Residue replacements in a minibinder for a heme-degrading domain-containing protein

The surface this binder covers, on a heme-degrading domain-containing protein from Erysipelotrichales, spans helices, strands and loops, with aromatic, acidic and basic side chains close together. The binder is a helical protein of 76 residues. All structures and outcomes here are computed, and none has been checked by experiment.

Target sequence: MEELLQLEKDLSFISFDHEDAYHLGQMLVDKVNTQNLKPLRIRIVLNHDIVFQYLMNGKNGEEWLNRKQKTVEMFEHSSYYIWTCQETNHQYDKYLDDDSMAICGGGFPLIVNDEIIGCCIVSGLQHDQDHQIIVDCLKELKRKKEDL

Starting binder: MLKKLDKKLTPTEIYVYNKAQELLKEYGGKFTKEVISKLLKNQPYGETLKKILKEQGILNKELEKLIEEVKEEIDY

Modelled complex:
């Protein structure tokens, strides 16, 4: 749990615009191709607007994207952190049968100057792998932005 | 129908156990694909389900394979 909160802090940004969202989406697609992963559903939201959405070949529908987005927006943490809190402390029992929520990995808040301005959502792998691919791509994006 | 376990369960295990009992009672007492799909549809509890079934002595290769197929179809 503490490591996941630190990860949210470590992967925050000084700036994050629509071009950053586009690059993040492309990085996620590239990860699938280079690592031979299963196809993804990808959504990136900034200021309540979907600024990137891509359903790779073989994926249909956006229900899991909607559910994970709502979870991140409501609880203001990664959905994997929310999963971990449920597994250890039962903090979200009343949401387990709520079809509009997703207590599982694959949603991550986009934080700029300590404010949540959006989220990155991934569906299509195991839920812990959905979380990890977002983390890996955010680390790479942050590194690239710091090199400029 | 599932037997009562002697050891203390985590809250997630209790939730999955109770949901499984409810679905077995409603759908004829067998872990069919339909029962497993309903059990796993909202949350990724496939590993928890396998743990419970193993402790019950009823997890075999066929059932384990079916659980993995359902997880793949739900596509969290």
């Amino acid at each position: 749990m503490e490591e996941l909160l630190q990860l949210e802090k470590d992967l925050s940004f000084i700036s994050f615009d629509h071009e950053d969202a586009y690059h993040l989406g492309q990085m996620l697609v590239d990860k699938v191709n280079t690592q031979n992963l299963k196809p993804l559903r990808i959504r990136i939201v900034l200021n309540h607007d979907i600024v990137f959405q891509y359903l790779m070949n073989g994926k249909n529908g956006e229900e899991w994207l909607n559910r994970k987005q709502k979870t991140v927006e409501m609880f203001e943490h990664s959905s994997y952190y929310i999963w971990t809190c449920q597994e250890t402390n039962h903090q979200y029992d009343k949401y387990l049968d709520d079809d509009s929520m997703a207590i599982c990995g694959g949603g991550f808040p986009l934080i700029v100057n300590d404010e949540i301005i959006g989220c990155c959502i991934v569906s299509g792998l195991q839920h812990d792998q959905d979380h990890q691919i977002i983390v890996d791509c955010l680390k790479e994006l942050k590194r690239k932005k710091e090199d400029l | 129908m599932l037997k009562k376990l002697d050891k203390k369960l985590t809250p997630t295990e209790i939730y999955v156990y109770n949901k499984a009992q409810e679905l077995l009672k409603e759908y004829g007492g067998k872990f069919t694909k339909e029962v497993i799909s309903k059990l796993l549809k909202n949350q990724p509890y496939g590993e928890t389900l396998k743990k419970i079934l193993k402790e019950q002595g009823i997890l075999n290769k066929e059932l384990e394979k079916l659980i993995e197929e359902v997880k793949e179809e739900i596509d969290y």

Each design modifies the current lead, initially the starting binder, and is compared with it.

The first design is K19->H + Q43->M + D75->H. K19, in the first helix, forms a salt bridge with target D97. Loop residue Q43 lies against target L96 and I103 and hydrogen-bonds to their backbones, while D75, in the tail, pairs with target R41 and K59. Predicted affinity falls sharply, and the binder cannot be placed reliably. Removing so many polar interactions together may be the cause, so the starting binder stays.

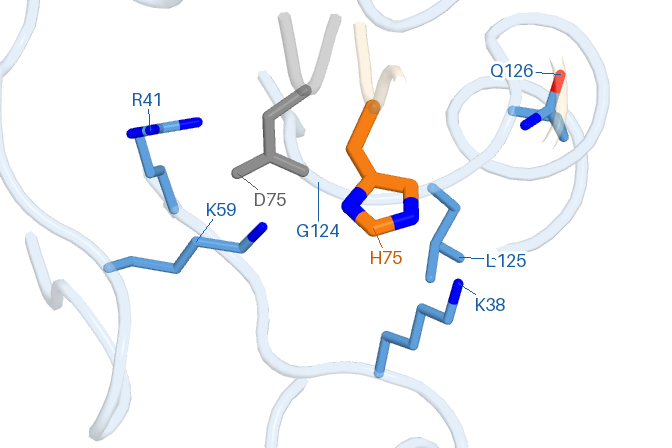
D75->H near target K38, R41 and K59, with the old side chain in gray, the new one in orange and target residues in blue. These views use one predicted model apiece and draw its polar contacts as dashes; only those that persist from model to model count as bonds in the text.

Next comes P11->G + N42->Q. P11 rests on target H90 from the start of the first helix, and loop residue N42 hydrogen-bonds to target R67 and D99. The modelled interaction gets stronger, making this the current lead. G11 only brushes the surface, but Q42 keeps the old bonds and adds one to the target's L96 backbone. The longer amide may reach better, though either replacement could be responsible.

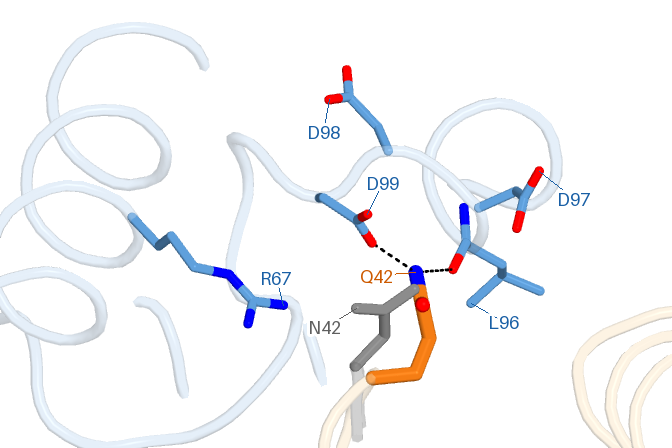
N42->Q beside target R67, L96 and D99.

Y76->F changes the last residue, whose ring lies against target W64 and H127 while its backbone bonds to target K68, S123 and L125. Predicted affinity falls a long way, and the replacement is dropped. F76 retains those contacts, so nothing local explains it. Farther off, binder T12, Y15 and Q42 lose hydrogen bonds, suggesting a shift in the overall fit.

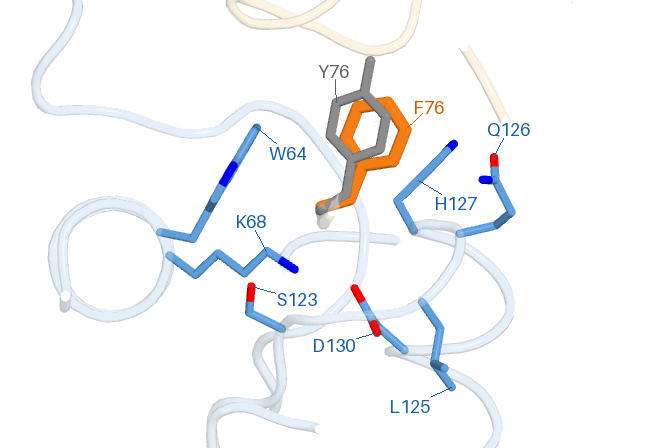
Y76->F among target W64, K68, S123 and H127.

In Q43->P + D75->G + Y76->F, the old Q43 bonds to the backbones of target M101 and I103, D75 has salt bridges to target K38 and K59, and Y76 sits as just described. Predicted affinity rises, and all three replacements enter the current lead. P43 nestles against target W64 and C104, G75 keeps a backbone bond to target R41, and F76 touches W64. Binder T10 and G11 also gain bonds to target E87. A stiffer loop and a more flexible tail may seat the binder better, and the effect of F76 seems to depend on its company.

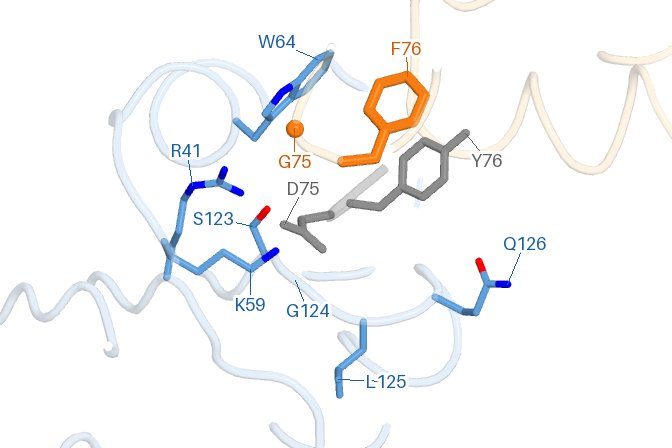
Y76->F and D75->G near target R41, K59, W64 and S123.

I74->K replaces a residue in the fourth helix that leans on target W64. The modelled interaction strengthens, and K74 is carried forward. It bonds to W64 through its backbone, which any residue could offer, so the contacts leave the benefit of lysine unexplained.

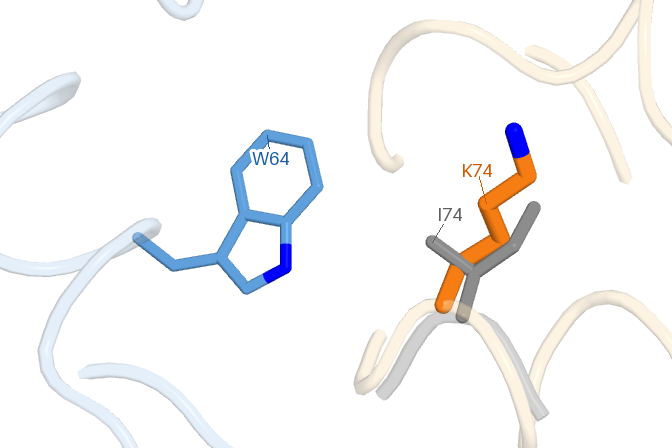
I74->K next to target W64.

Y45->V + G75->A follows. Y45, in the third helix, lies on target L96 and bonds to its backbone, and G75 has its backbone bond to target R41. Predicted affinity falls, leaving the current lead in place. V45 hardly reaches L96, A75 bonds to target W64 instead of R41, and binder T10 loses target E87. Valine is probably too short and cannot replace the tyrosine's hydrogen bond, although alanine may contribute too.

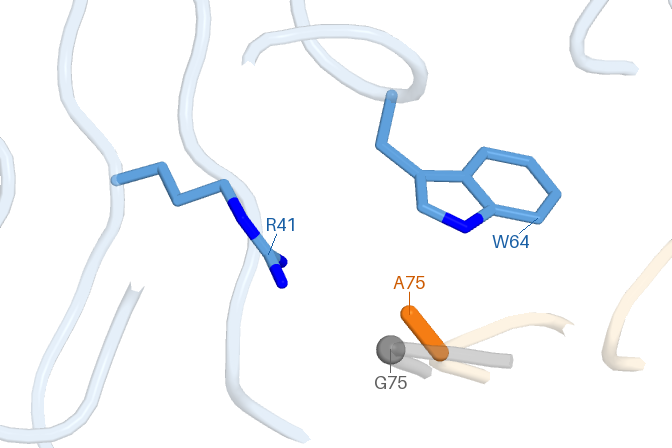
G75->A near target R41 and W64.

With L9->M + K71->R + K74->L, the outgoing L9 and K71 merely graze target H90 and Q126 respectively, while K74 has its backbone bond to target W64. The modelled interaction gets much weaker, and the set is discarded. M9 makes no lasting contact, and the other two behave as before. That explains little, though the result fits lysine being preferable to a hydrophobic residue at 74.

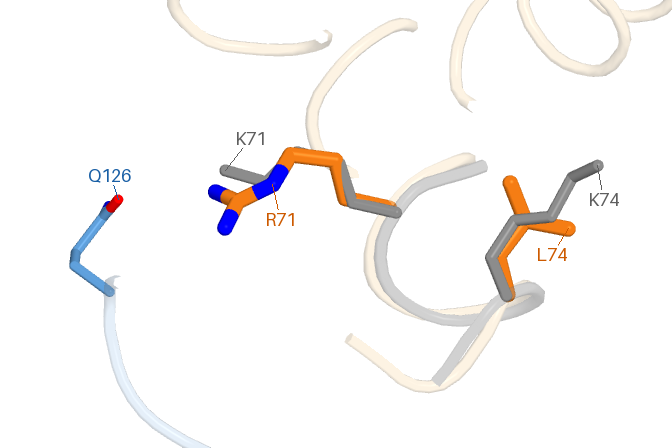
K74->L and K71->R, shown with target Q126.

P44->G + G75->D + F76->Y restores the original tail, replacing G75 by target R41 and F76 on target W64. It also changes P44, which opens the third helix and sits among target W83, C104 and H127. Predicted affinity drops steeply, so none of this is kept. D75 regains salt bridges to target R41 and K59 and Y76 still touches W64, but G44 only skims H127, and bonds to target E87 disappear. Losing the proline's snug, rigid ring plausibly outweighs the recovered charge pairs.

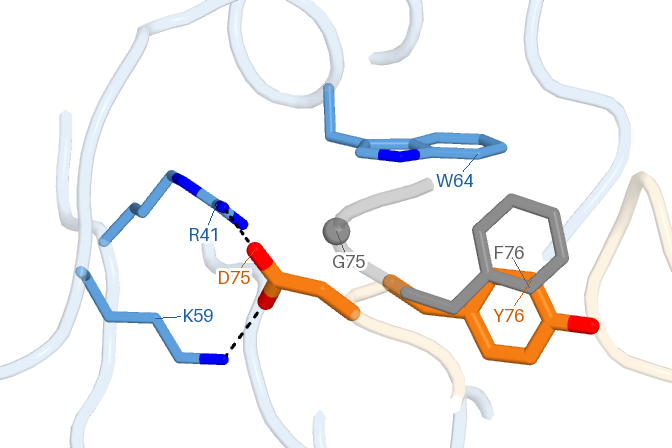
G75->D and F76->Y beside target R41, K59 and W64.

The next design is G11->I + Q42->N + E47->Y. G11 shares a backbone hydrogen bond with target E87, Q42 now bonds to the backbones of target Y95, L96 and I103, and E47, in the third helix, grazes target Q126. The modelled interaction is far weaker, and the current lead stands. I11 touches target E87, T88 and H90 but lacks the backbone bond, N42 reaches only I103, and Y47 finds no steady partner. Bulk at 11 may hold the helix away, while asparagine looks too short to bridge the target's backbone groups.

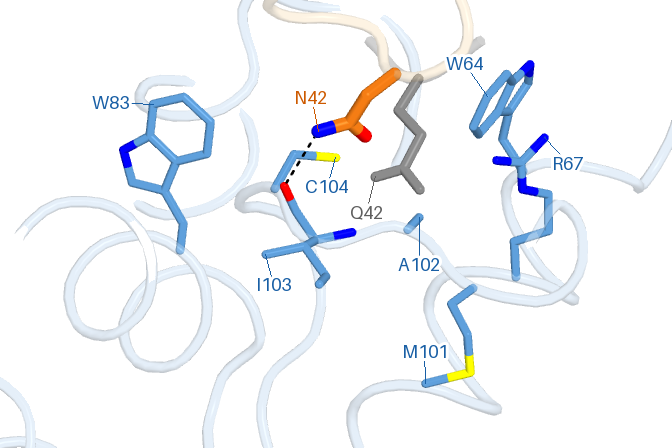
Q42->N near target R67, M101, A102 and I103.

F76->M swaps out the ring resting on target W64. Predicted affinity is essentially unchanged, so F76 stays. Methionine makes the same contact, which suggests that this spot does not require an aromatic side chain.

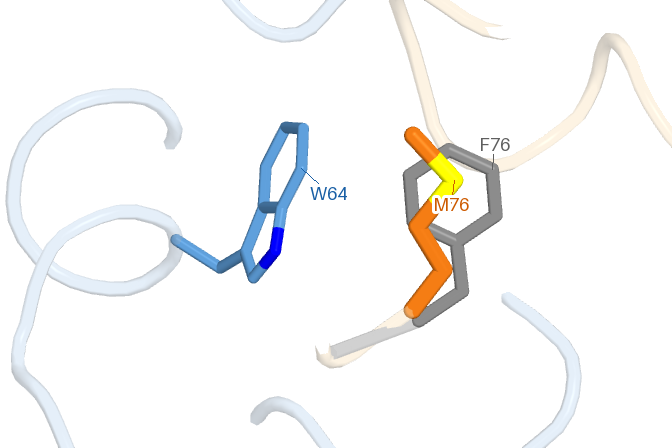
F76->M against target W64.

G11->L + P44->H alters the glycine bonded to target E87 and the proline lodged among target W83, C104 and H127. Predicted affinity falls heavily, and the pair is rejected. No dependable binding arrangement emerges. Both new side chains are larger, so crowding at either site is a reasonable guess.

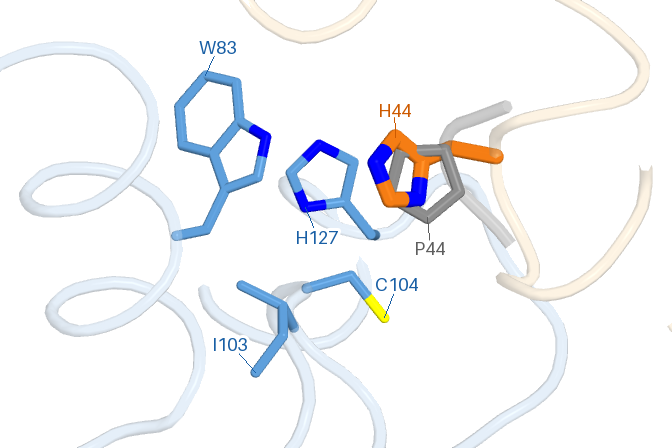
P44->H among target W83, C104 and H127.

In K41->E + Y45->L + K74->H, binder loop residue K41 starts with salt bridges to target D97 and D99, Y45 lies on target L96, and K74 bonds to target W64. The modelled interaction weakens greatly, and the current lead is retained. H74 keeps the backbone bond, but L45 loses touch with the target and E41 puts a negative charge beside D97. Repulsion is a likely contributor, though it is not isolated here.

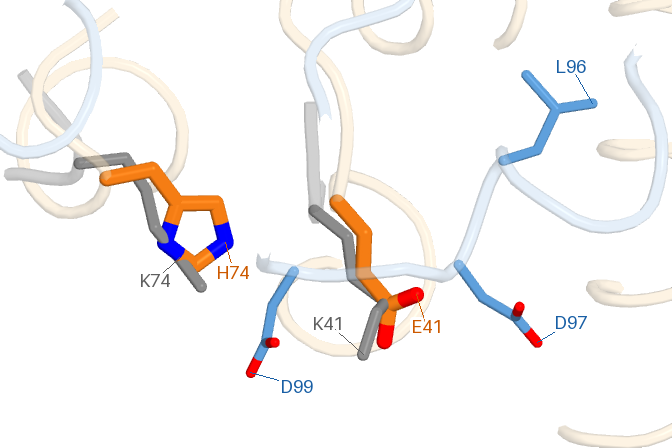
K41->E and K74->H, shown with target L96, D97 and D99.

K41->N changes only the lysine paired with target D97 and D99. Predicted affinity falls, so lysine stays. N41 hydrogen-bonds to D97 and binder K19 picks up a salt bridge there, while Y45 no longer rests on target L96. A neutral amide apparently cannot replace a positive charge between these aspartates.

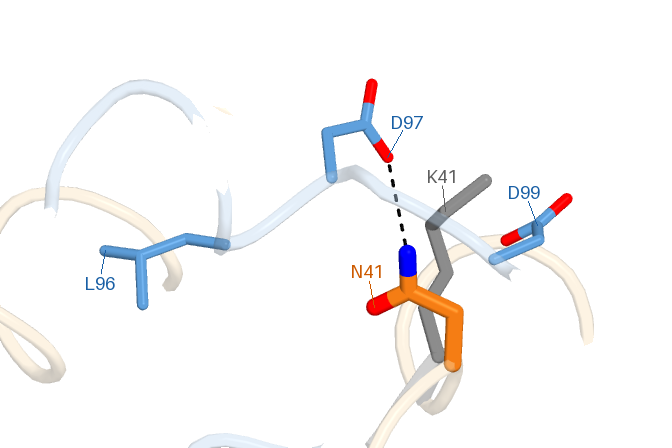
K41->N beside target D97 and D99.

Then comes K19->E + Q42->H + E47->I. K19 and E47 sit at the fringes of target D97 and Q126 respectively, and Q42 bonds to target Y95, L96 and I103. The modelled interaction becomes much weaker, with no trustworthy placement of the binder, and the design is set aside. Histidine may not reproduce glutamine's bonds, and E19 could be repelled by the acidic loop.

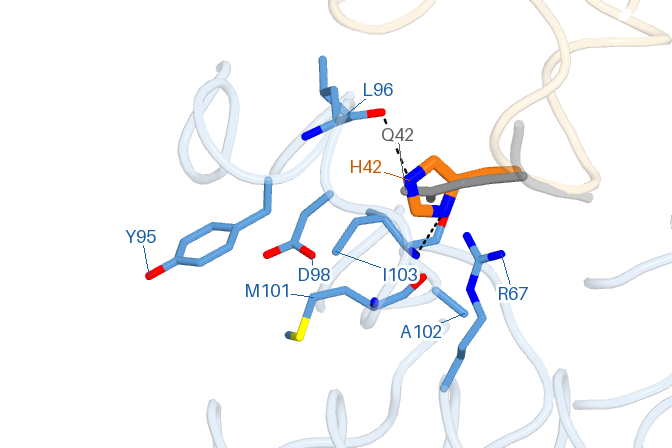
Q42->H near target Y95, L96 and I103.

K41->I + E47->D replaces the lysine bridging target D97 and D99 and the glutamate near target Q126. Predicted affinity falls a great deal, and neither is adopted. D47 gains a hydrogen bond to Q126, but I41 touches D97 without any salt bridge, and binder Q42 loses its bond to target L96. As with the other replacements at 41, the missing positive charge is the likely problem.

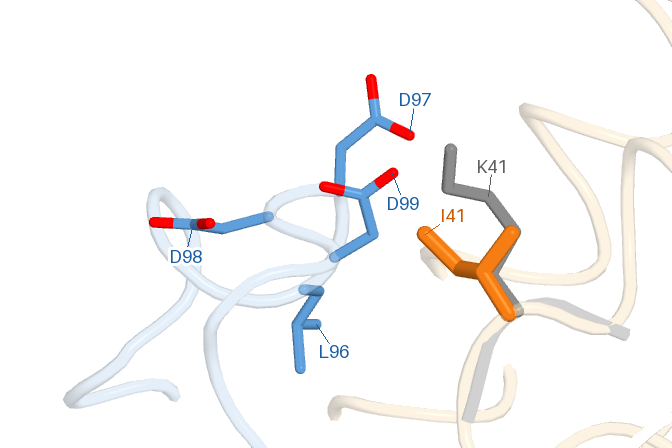
K41->I beside target D97, D98 and D99.

P43->D replaces the loop proline that sits against target W64 and C104. The modelled interaction gets far weaker, and the replacement is not kept. The complex can no longer be modelled with confidence. Aspartate probably brings an unwelcome charge to a largely nonpolar spot and loosens the loop.

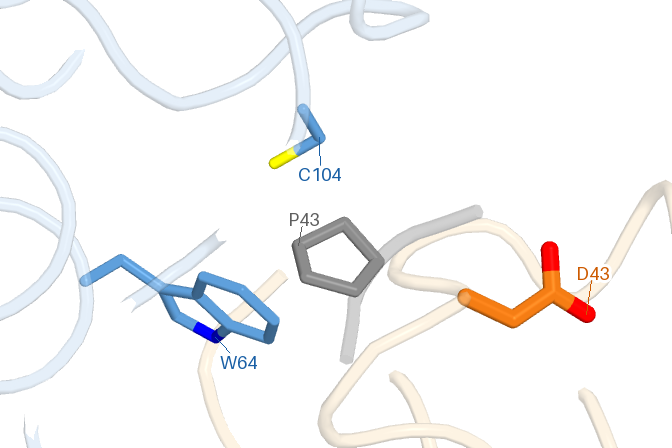
P43->D next to target W64 and C104.

The best design overall is therefore the one completed by I74->K, carrying P11->G + N42->Q + Q43->P + I74->K + D75->G + Y76->F. Its predicted affinity is far above the starting binder's, and its interface is modelled with confidence.

Final binder: MLKKLDKKLTGTEIYVYNKAQELLKEYGGKFTKEVISKLLKQPPYGETLKKILKEQGILNKELEKLIEEVKEEKGF

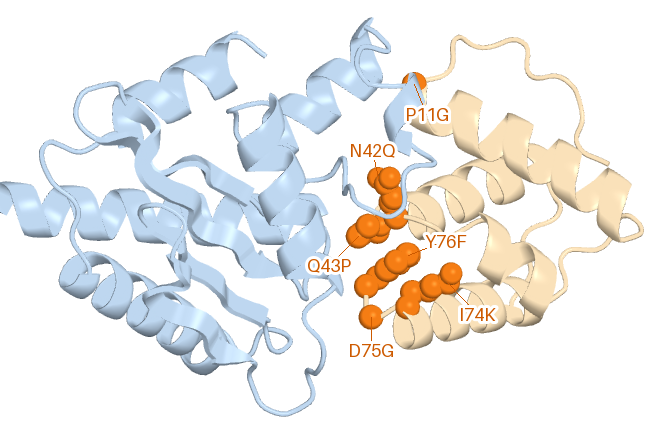
The final complex, with the target in pale blue, the binder in pale orange and side chains that differ from the start as orange spheres.

The predictions favor an interface centered on binder positions 41 to 45. They prefer a positive side chain at 41 for target D97 and D99, glutamine at 42 for the target's exposed backbone, prolines at 43 and 44 against target W64, W83, C104 and H127, and tyrosine at 45 on target L96. In the first helix, they favor glycine at 11 between threonines bonded to target E87, with I14 on target H90 and Y15 on target L96 and D97. At the far end, lysine at 74, glycine at 75 and phenylalanine or methionine at 76 do well around target W64 and R41.

Single replacements argue most directly against aspartate at 43 and giving up the charge at 41. Bulk at 11, shortening 42 and replacing P44 or Y45 also look unfavorable in the predictions, although that evidence comes from combined replacements.